The target is a DUF1840 domain-containing protein from Burkholderiales: MLYRFKSKACGDVVMLEPTGRRVLEILGKDPDGPGIILPEQMPTAIEALQAAVAAEEAEAERQRQEAQARGEAPPVPCEERVPLRTRVAPFIDMLRHSLREQTEVVWGV

The starting design is a 74-residue minibinder: SRFVRESLRVIREYYRRRDPQKLIAFLLQAIAYAREKGMRRAERIYRREFRRYLEPMRRYARRHGRKLYRPWEQ

Predicted complex (target, then binder):
Amino acid sequence: MLYRFKSKACGDVVMLEPTGRRVLEILGKDPDGPGIILPEQMPTAIEALQAAVAAEEAEAERQRQEAQARGEAPPVPCEERVPLRTRVAPFIDMLRHSLREQTEVVWGV
Amino acid sequence: SRFVRESLRVIREYYRRRDPQKLIAFLLQAIAYAREKGMRRAERIYRREFRRYLEPMRRYARRHGRKLYRPWEQ
């Protein structure tokens, strides 16, 4: 299943289900139905996405440091897993454009 | 499969619109998804599309000063 996010300010952002569900859960939106993000909600939404990215990166760094402290080899970065930063970057960009143009972002419609 | 056809349409849409950030992010996610689900044929298709579009996207990004996520390059 694909999530398609639309804004009059820019082209669509399409996500695969795992990413779309993750994004909507970070934003406190229903992942199983249509929805909307209004311009006044966009600064908070961007901050929430950036905080989720920072949390993932901090956790990865902490795990690396704990392995090093135990004298173990650091965990090999998983090239097979796309970082959340990469997965959400186009959507954060959409929110910034939509905020600037004062237009909503919608999906499931 | 219907899922693969729809995802390939998105890939072509992003390429046609000259959006390398969305195209790369989507393709990497599609490859990872297909691998996790054991969809071997879909994974081969997405990797072929990635290689096909990589150099045009790199050229476009250089002309427009954009950074692309590139875990495979140093």

The site combines target strand residues (Leu2, Val14, Leu16), helical residues (Pro18, Thr19, Arg85 to Pro90) and loops around Gly11 and Val82. The binder meets it with its first two helices and a loop near its C-terminus. All structures and changes in binding described here are predicted, not measured. Each mutant is built on the running best, initially the starting design, and compared with it.

## Mutant 1: position 35

We begin with lysine in place of Arg35, a binder residue in helix 2 that rests against target Glu80. The prediction is a neutral change, and the mutation is not kept. Lysine holds that contact and adds a salt bridge to Glu80, so either positive side chain seems to serve.

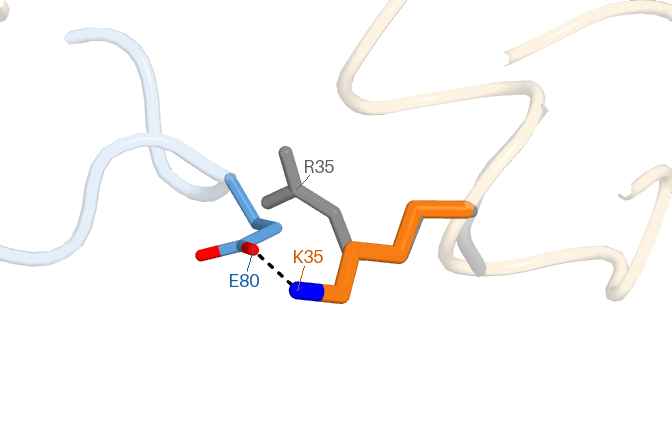
Lysine (orange) in place of Arg35 (gray), with target Glu80 (blue). In every panel, a dashed line is a polar contact in that particular model; the description keeps to bonds found in a majority of the models.

## Mutant 2: position 29

Gln29, in binder helix 2, hydrogen-bonds to target Thr19 and lies against Thr19 and Arg87. Introducing tyrosine in its place sharply lowers predicted affinity. No reliable bound arrangement emerges; plausibly the ring cannot fit where the slimmer amide does.

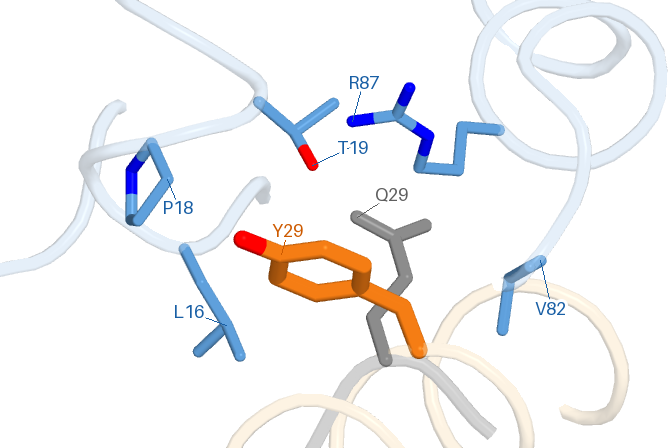
Tyrosine in place of Gln29, with target Leu16, Thr19 and Arg87.

## Mutant 3: position 26

Next is proline in place of Phe26, which reaches from helix 2 to target Leu2, Val14 and Leu16. The modelled result is a large loss in affinity, with no trustworthy placement of the binder. Proline probably both strips away hydrophobic contact and distorts the helix.

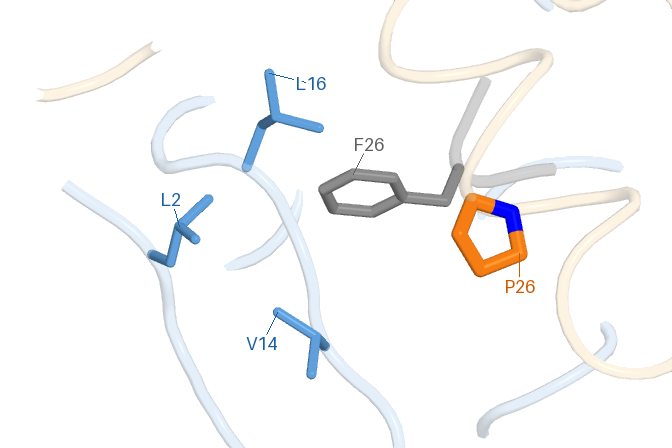
Proline in place of Phe26, overlaid on the earlier design's pose, with target Leu2, Val14 and Leu16.

## Mutant 4: positions 33 and 51

Glutamate goes in place of both Tyr33, which touches target Leu16 and Pro18 from helix 2, and Arg51, which sits in helix 3 without lasting target contact. We expect binding to be about unchanged, and the starting design stays. Glu33 touches the same partners, suggesting that the ring is dispensable. Binder Gln29 gains contact with target Leu16, while binder Leu28 leaves target Val82.

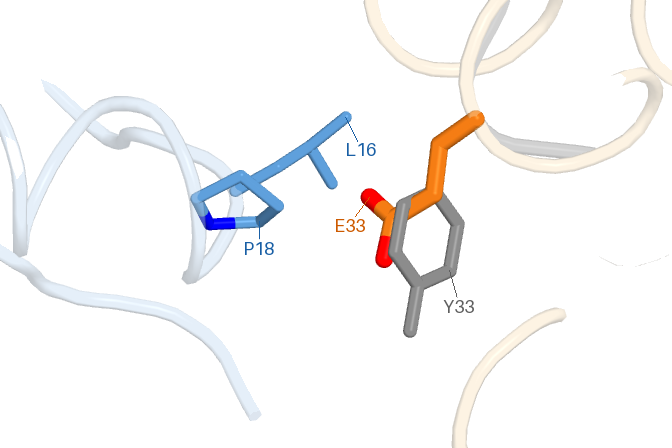
Glutamate in place of Tyr33, with target Leu16 and Pro18.

## Mutant 5: position 70

Consider alanine in place of Arg70, a binder loop residue with no stable partner on the target. Computed binding is much stronger, and this becomes the running best.

Ala70 only grazes target Thr86, but binder Gln21, Ala25 and Tyr69 gain contacts with target Ala89, Thr86 and Arg85, respectively. The salt bridge from binder Glu13 to target Arg4 disappears, as does Glu13's closeness to the like-charged target Asp12. Removing a long, positive side chain may let the binder settle against this arginine-bearing target helix.

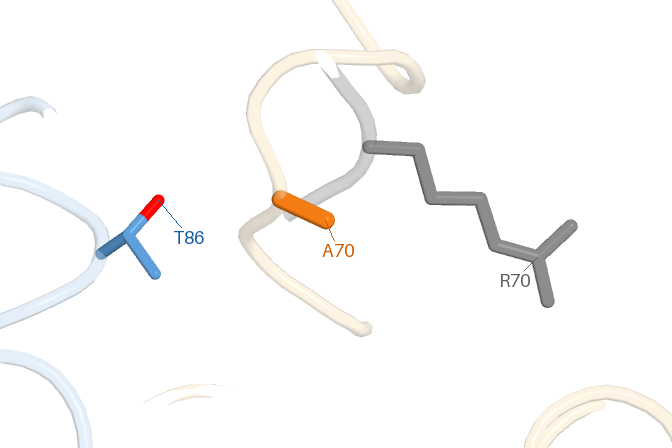
Alanine in place of Arg70, with target Thr86 and the old binder overlaid on the new pose.

## Mutant 6: positions 25 and 69

This mutant has threonine in place of Ala25 and phenylalanine in place of Tyr69. Ala25, in helix 2, touches target Thr86 and Pro90; Tyr69, in the loop, lies against target Arg85 and Ala89 and makes a backbone hydrogen bond to Thr86. It is predicted to be a worse binder. Thr25 keeps its partners, but Phe69 disengages, and binder Gln21 and Leu28 lose contacts. Either the added bulk or the missing hydroxyl could be responsible.

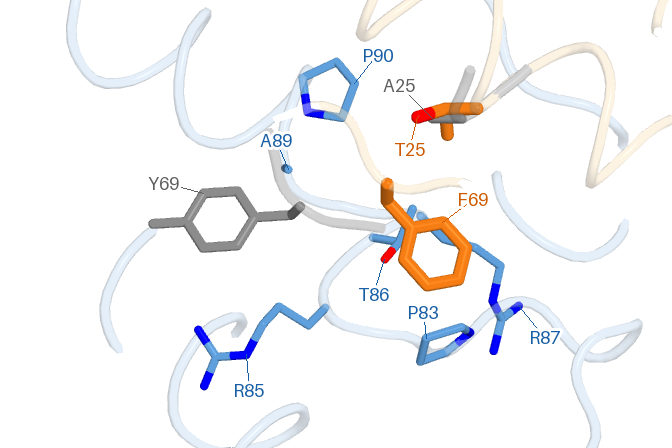
Threonine in place of Ala25 and phenylalanine in place of Tyr69, with target Arg85, Thr86, Ala89 and Pro90.

## Mutant 7: position 22

Lys22, in binder helix 2, hydrogen-bonds to the backbone of target Gly11 and Asp12 and leans on Pro90. Introducing leucine in its place lowers predicted affinity. Leucine still touches Pro90, but the hydrogen bonds go, along with contacts from binder Gln21 and Ala25. Lysine's particular fit against the target loop seems to matter.

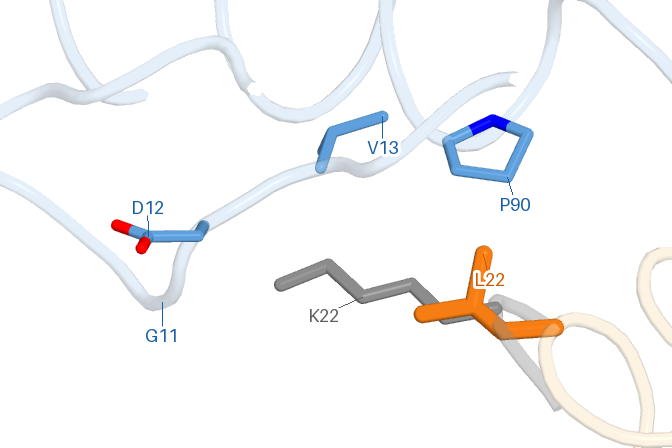
Leucine in place of Lys22, with target Gly11, Asp12 and Pro90.

## Mutant 8: position 32

Now take glutamate in place of Ala32, which touches target Glu80 from helix 2. The modelled affinity shows no real difference, so the running best stands. Glu32 forms salt bridges with target Arg81 and Arg87 and a hydrogen bond to the Val82 backbone. The cost of taking these charges out of water may offset the new bonds.

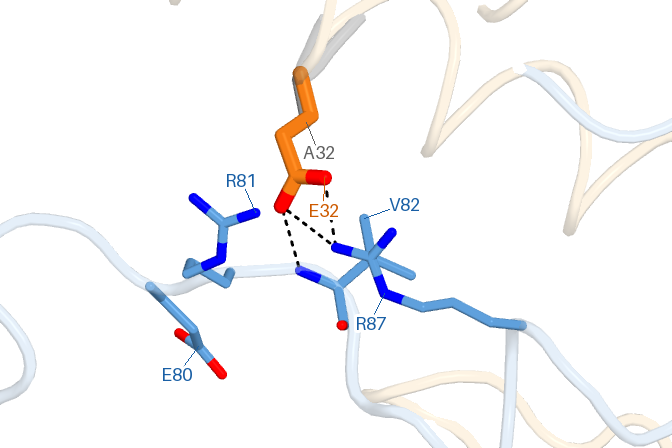
Glutamate in place of Ala32, with target Arg81, Val82 and Arg87.

## Mutant 9: position 22

Arginine goes in place of Lys22, the binder's link to target Gly11, Asp12 and Pro90. We expect this to weaken binding. Yet arginine keeps those interactions, touches target Val13 and forms a salt bridge with Asp93. These contacts do not explain the loss, though the larger head group may fit less comfortably.

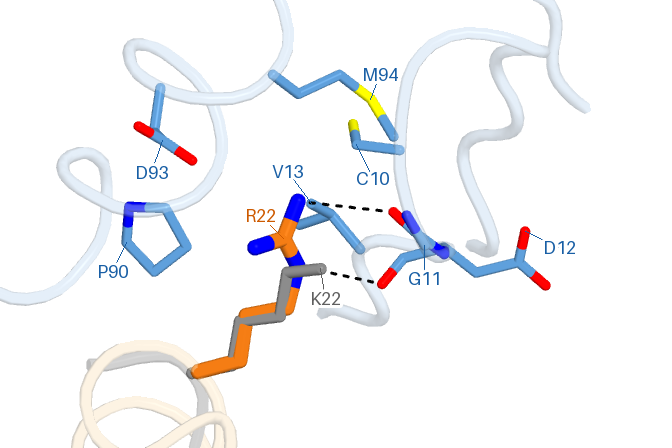
Arginine in place of Lys22, with target Gly11, Asp12, Val13, Pro90 and Asp93.

## Mutant 10: position 69

Here serine stands in place of Tyr69, the loop residue that meets target Arg85, Thr86 and Ala89. Computed binding is much weaker. Ser69 makes no lasting contact, and binder Ala25 loses target Thr86. Since phenylalanine also disengages, the position may need both ring and hydroxyl.

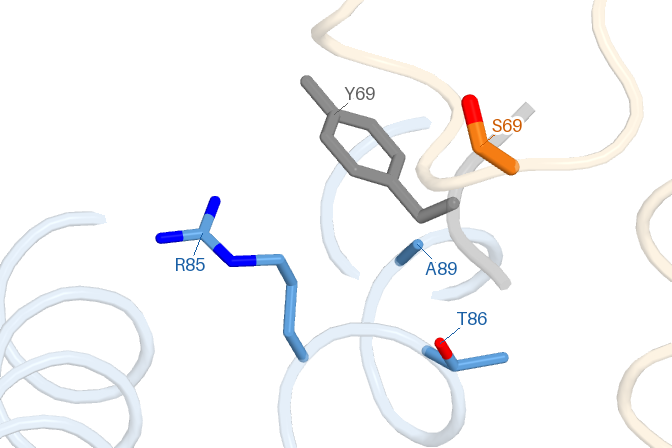
Serine in place of Tyr69, with target Arg85, Thr86 and Ala89.

## Mutant 11: positions 32 and 55

Glutamate in place of Ala32, beside target Glu80, now comes with proline in place of Glu55, a helix 3 residue without persistent target contact. The prediction is a better binder, and both mutations join Ala70 in the running best.

Glu32 bonds to the target's Val82 backbone and pairs with Arg87, while Pro55 stays off the target. Because Glu32 alone is neutral, proline appears to help indirectly, alone or together with it, perhaps by reshaping helix 3.

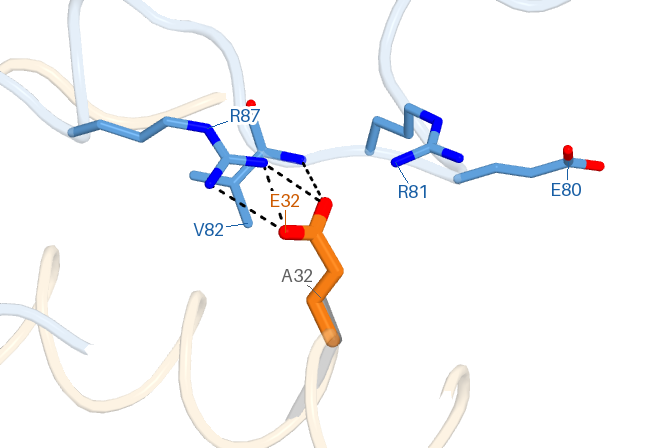
Glutamate in place of Ala32, with target Glu80, Val82 and Arg87.

## Mutant 12: position 10

Val10, in binder helix 1, sits against target Val14. Introducing methionine in its place greatly lowers predicted affinity. Methionine still reaches Val14, but binder Tyr14 no longer packs there, so the longer side chain may crowd its neighbor.

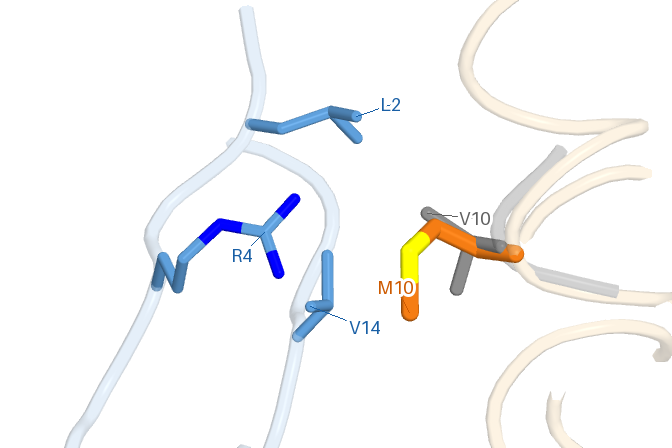
Methionine in place of Val10, with target Leu2, Arg4 and Val14.

## Mutant 13: position 25

Next comes glutamate in place of Ala25, which faces target Thr86 and Pro90. The modelled result is a large loss in affinity. Glu25 retains both partners, but binder Glu6 and Tyr14 lose contacts with target Leu2, Asp12 and Val14. A bulky, charged group in this close approach probably shifts the binder.

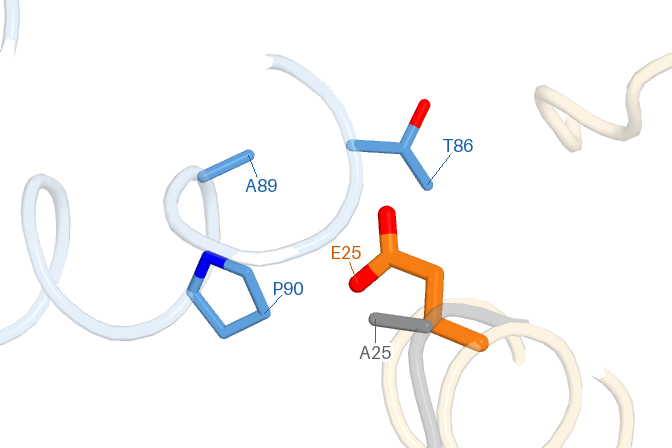
Glutamate in place of Ala25, with target Thr86, Ala89 and Pro90.

## Mutant 14: positions 10 and 29

We combine glutamine in place of Val10, which touches target Val14, with tyrosine in place of Gln29, which meets target Thr19 and Arg87. Binding is expected to weaken greatly, and no dependable complex emerges. Tyr29 alone has that effect on the starting design, so we learn little about Gln10.

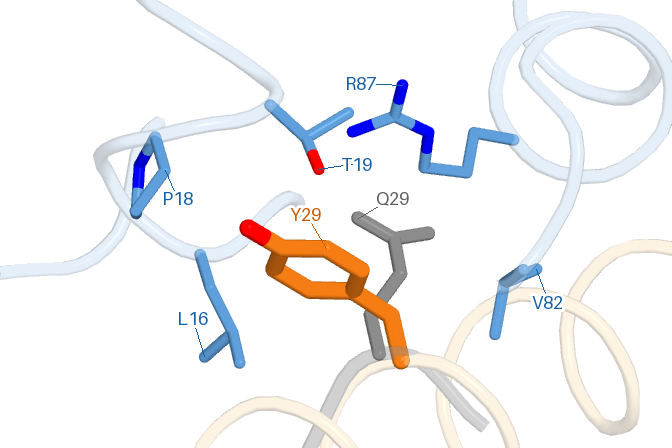
Tyrosine in place of Gln29, with target Pro18, Thr19 and Arg87.

## Mutant 15: positions 32 and 73

Alanine goes in place of Glu32, the partner of target Val82 and Arg87, and glutamine in place of Glu73, a loop residue with no regular target contact. Computed binding is weaker. Ala32 touches only target Glu80, and binder Tyr14 loses its hydrogen bond to target Asp12. Losing Glu32's bonds is a plausible cause, but the two mutations cannot be separated.

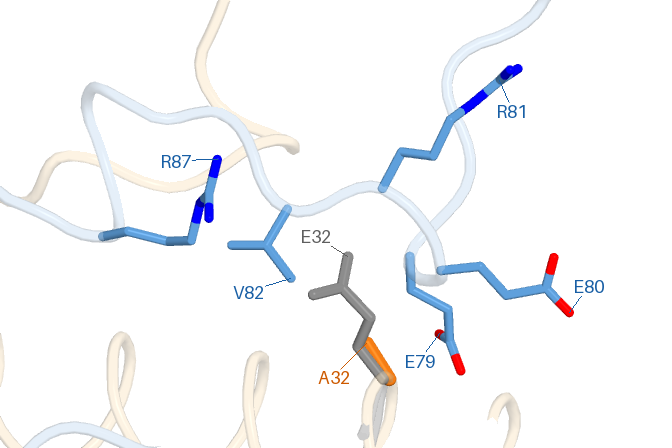
Alanine in place of Glu32, with target Glu80, Val82 and Arg87.

## Mutant 16: positions 22 and 25

This mutant has glutamate in place of Lys22, which bonds to target Gly11 and Asp12, and asparagine in place of Ala25, which touches target Thr86 and Pro90. It is predicted to be a far worse binder. Glu22 cannot donate lysine's hydrogen bonds, Asn25 loses Pro90, and binder Tyr14 and Gln21 shed contacts. Charge reversal near target Asp12 and crowding at binder position 25 could each contribute.

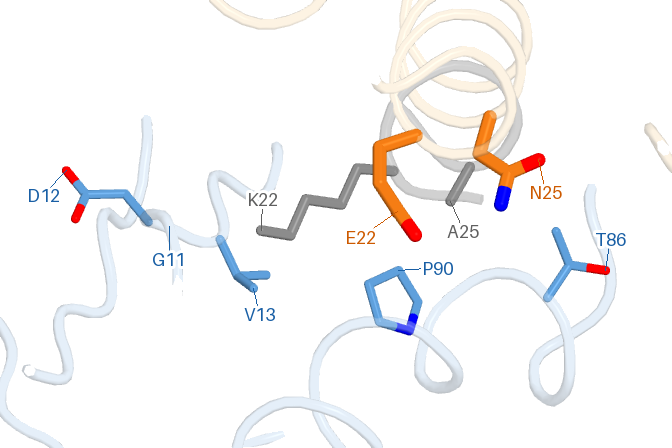
Glutamate in place of Lys22 and asparagine in place of Ala25, with target Gly11, Asp12, Thr86 and Pro90.

## Mutant 17: position 3

Phe3, in binder helix 1, covers target Met1, Leu2 and Leu16. Introducing leucine in its place raises predicted affinity, and the mutation is kept. Leu3 holds Met1 and Leu2 but gives up Leu16; binder Phe26 gains target Met15, and binder Glu6 leaves target Leu2. The smaller hydrophobic side chain may let Phe26 seat more fully.

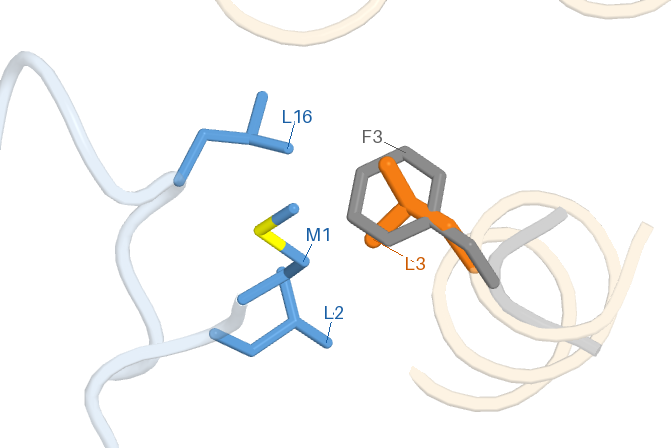
Leucine in place of Phe3, with target Met1, Leu2 and Leu16.

## What the target wants

The overall best design carries Leu3, Glu32, Pro55 and Ala70. Its interface is modelled with confidence, and it is predicted to bind far better than the start: SRLVRESLRVIREYYRRRDPQKLIAFLLQAIEYAREKGMRRAERIYRREFRRYLPPMRRYARRHGRKLYAPWEQ

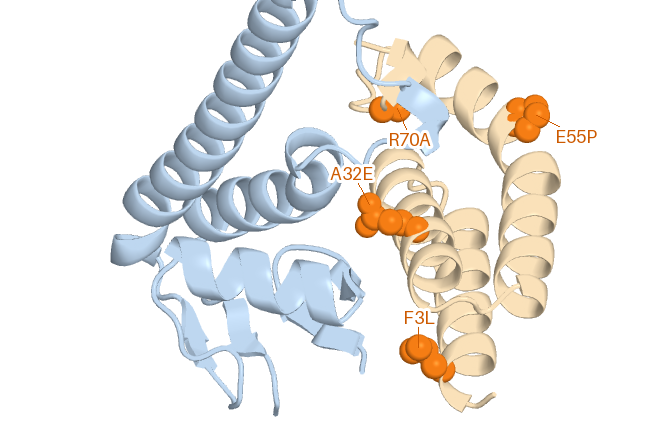
The final complex, with the target pale blue, the binder pale orange and side chains that differ from the start as orange spheres.

Against the target's strands, the predictions favor hydrophobic binder residues of particular sizes: Leu3, a compact Val10 beside Tyr14, and the Phe26 ring. Along binder helix 2, they favor Lys22 for the target's Gly11 and Asp12 backbone, a small Ala25 against target Thr86 and Pro90, and Gln29 for target Thr19. Binder Glu32, facing target Arg87, is favored in the company of Pro55. In the binder's loop, they favor tyrosine at 69 and alanine over arginine at 70, while helix positions 33 and 35 appear more tolerant.

The predictions argue against extra bulk at binder positions 10, 25 and 29, proline at 26, and replacing Lys22 or Tyr69, even with close chemical relatives. They also give little reason to add a salt bridge for its own sake, since fit seems to count for more on this surface.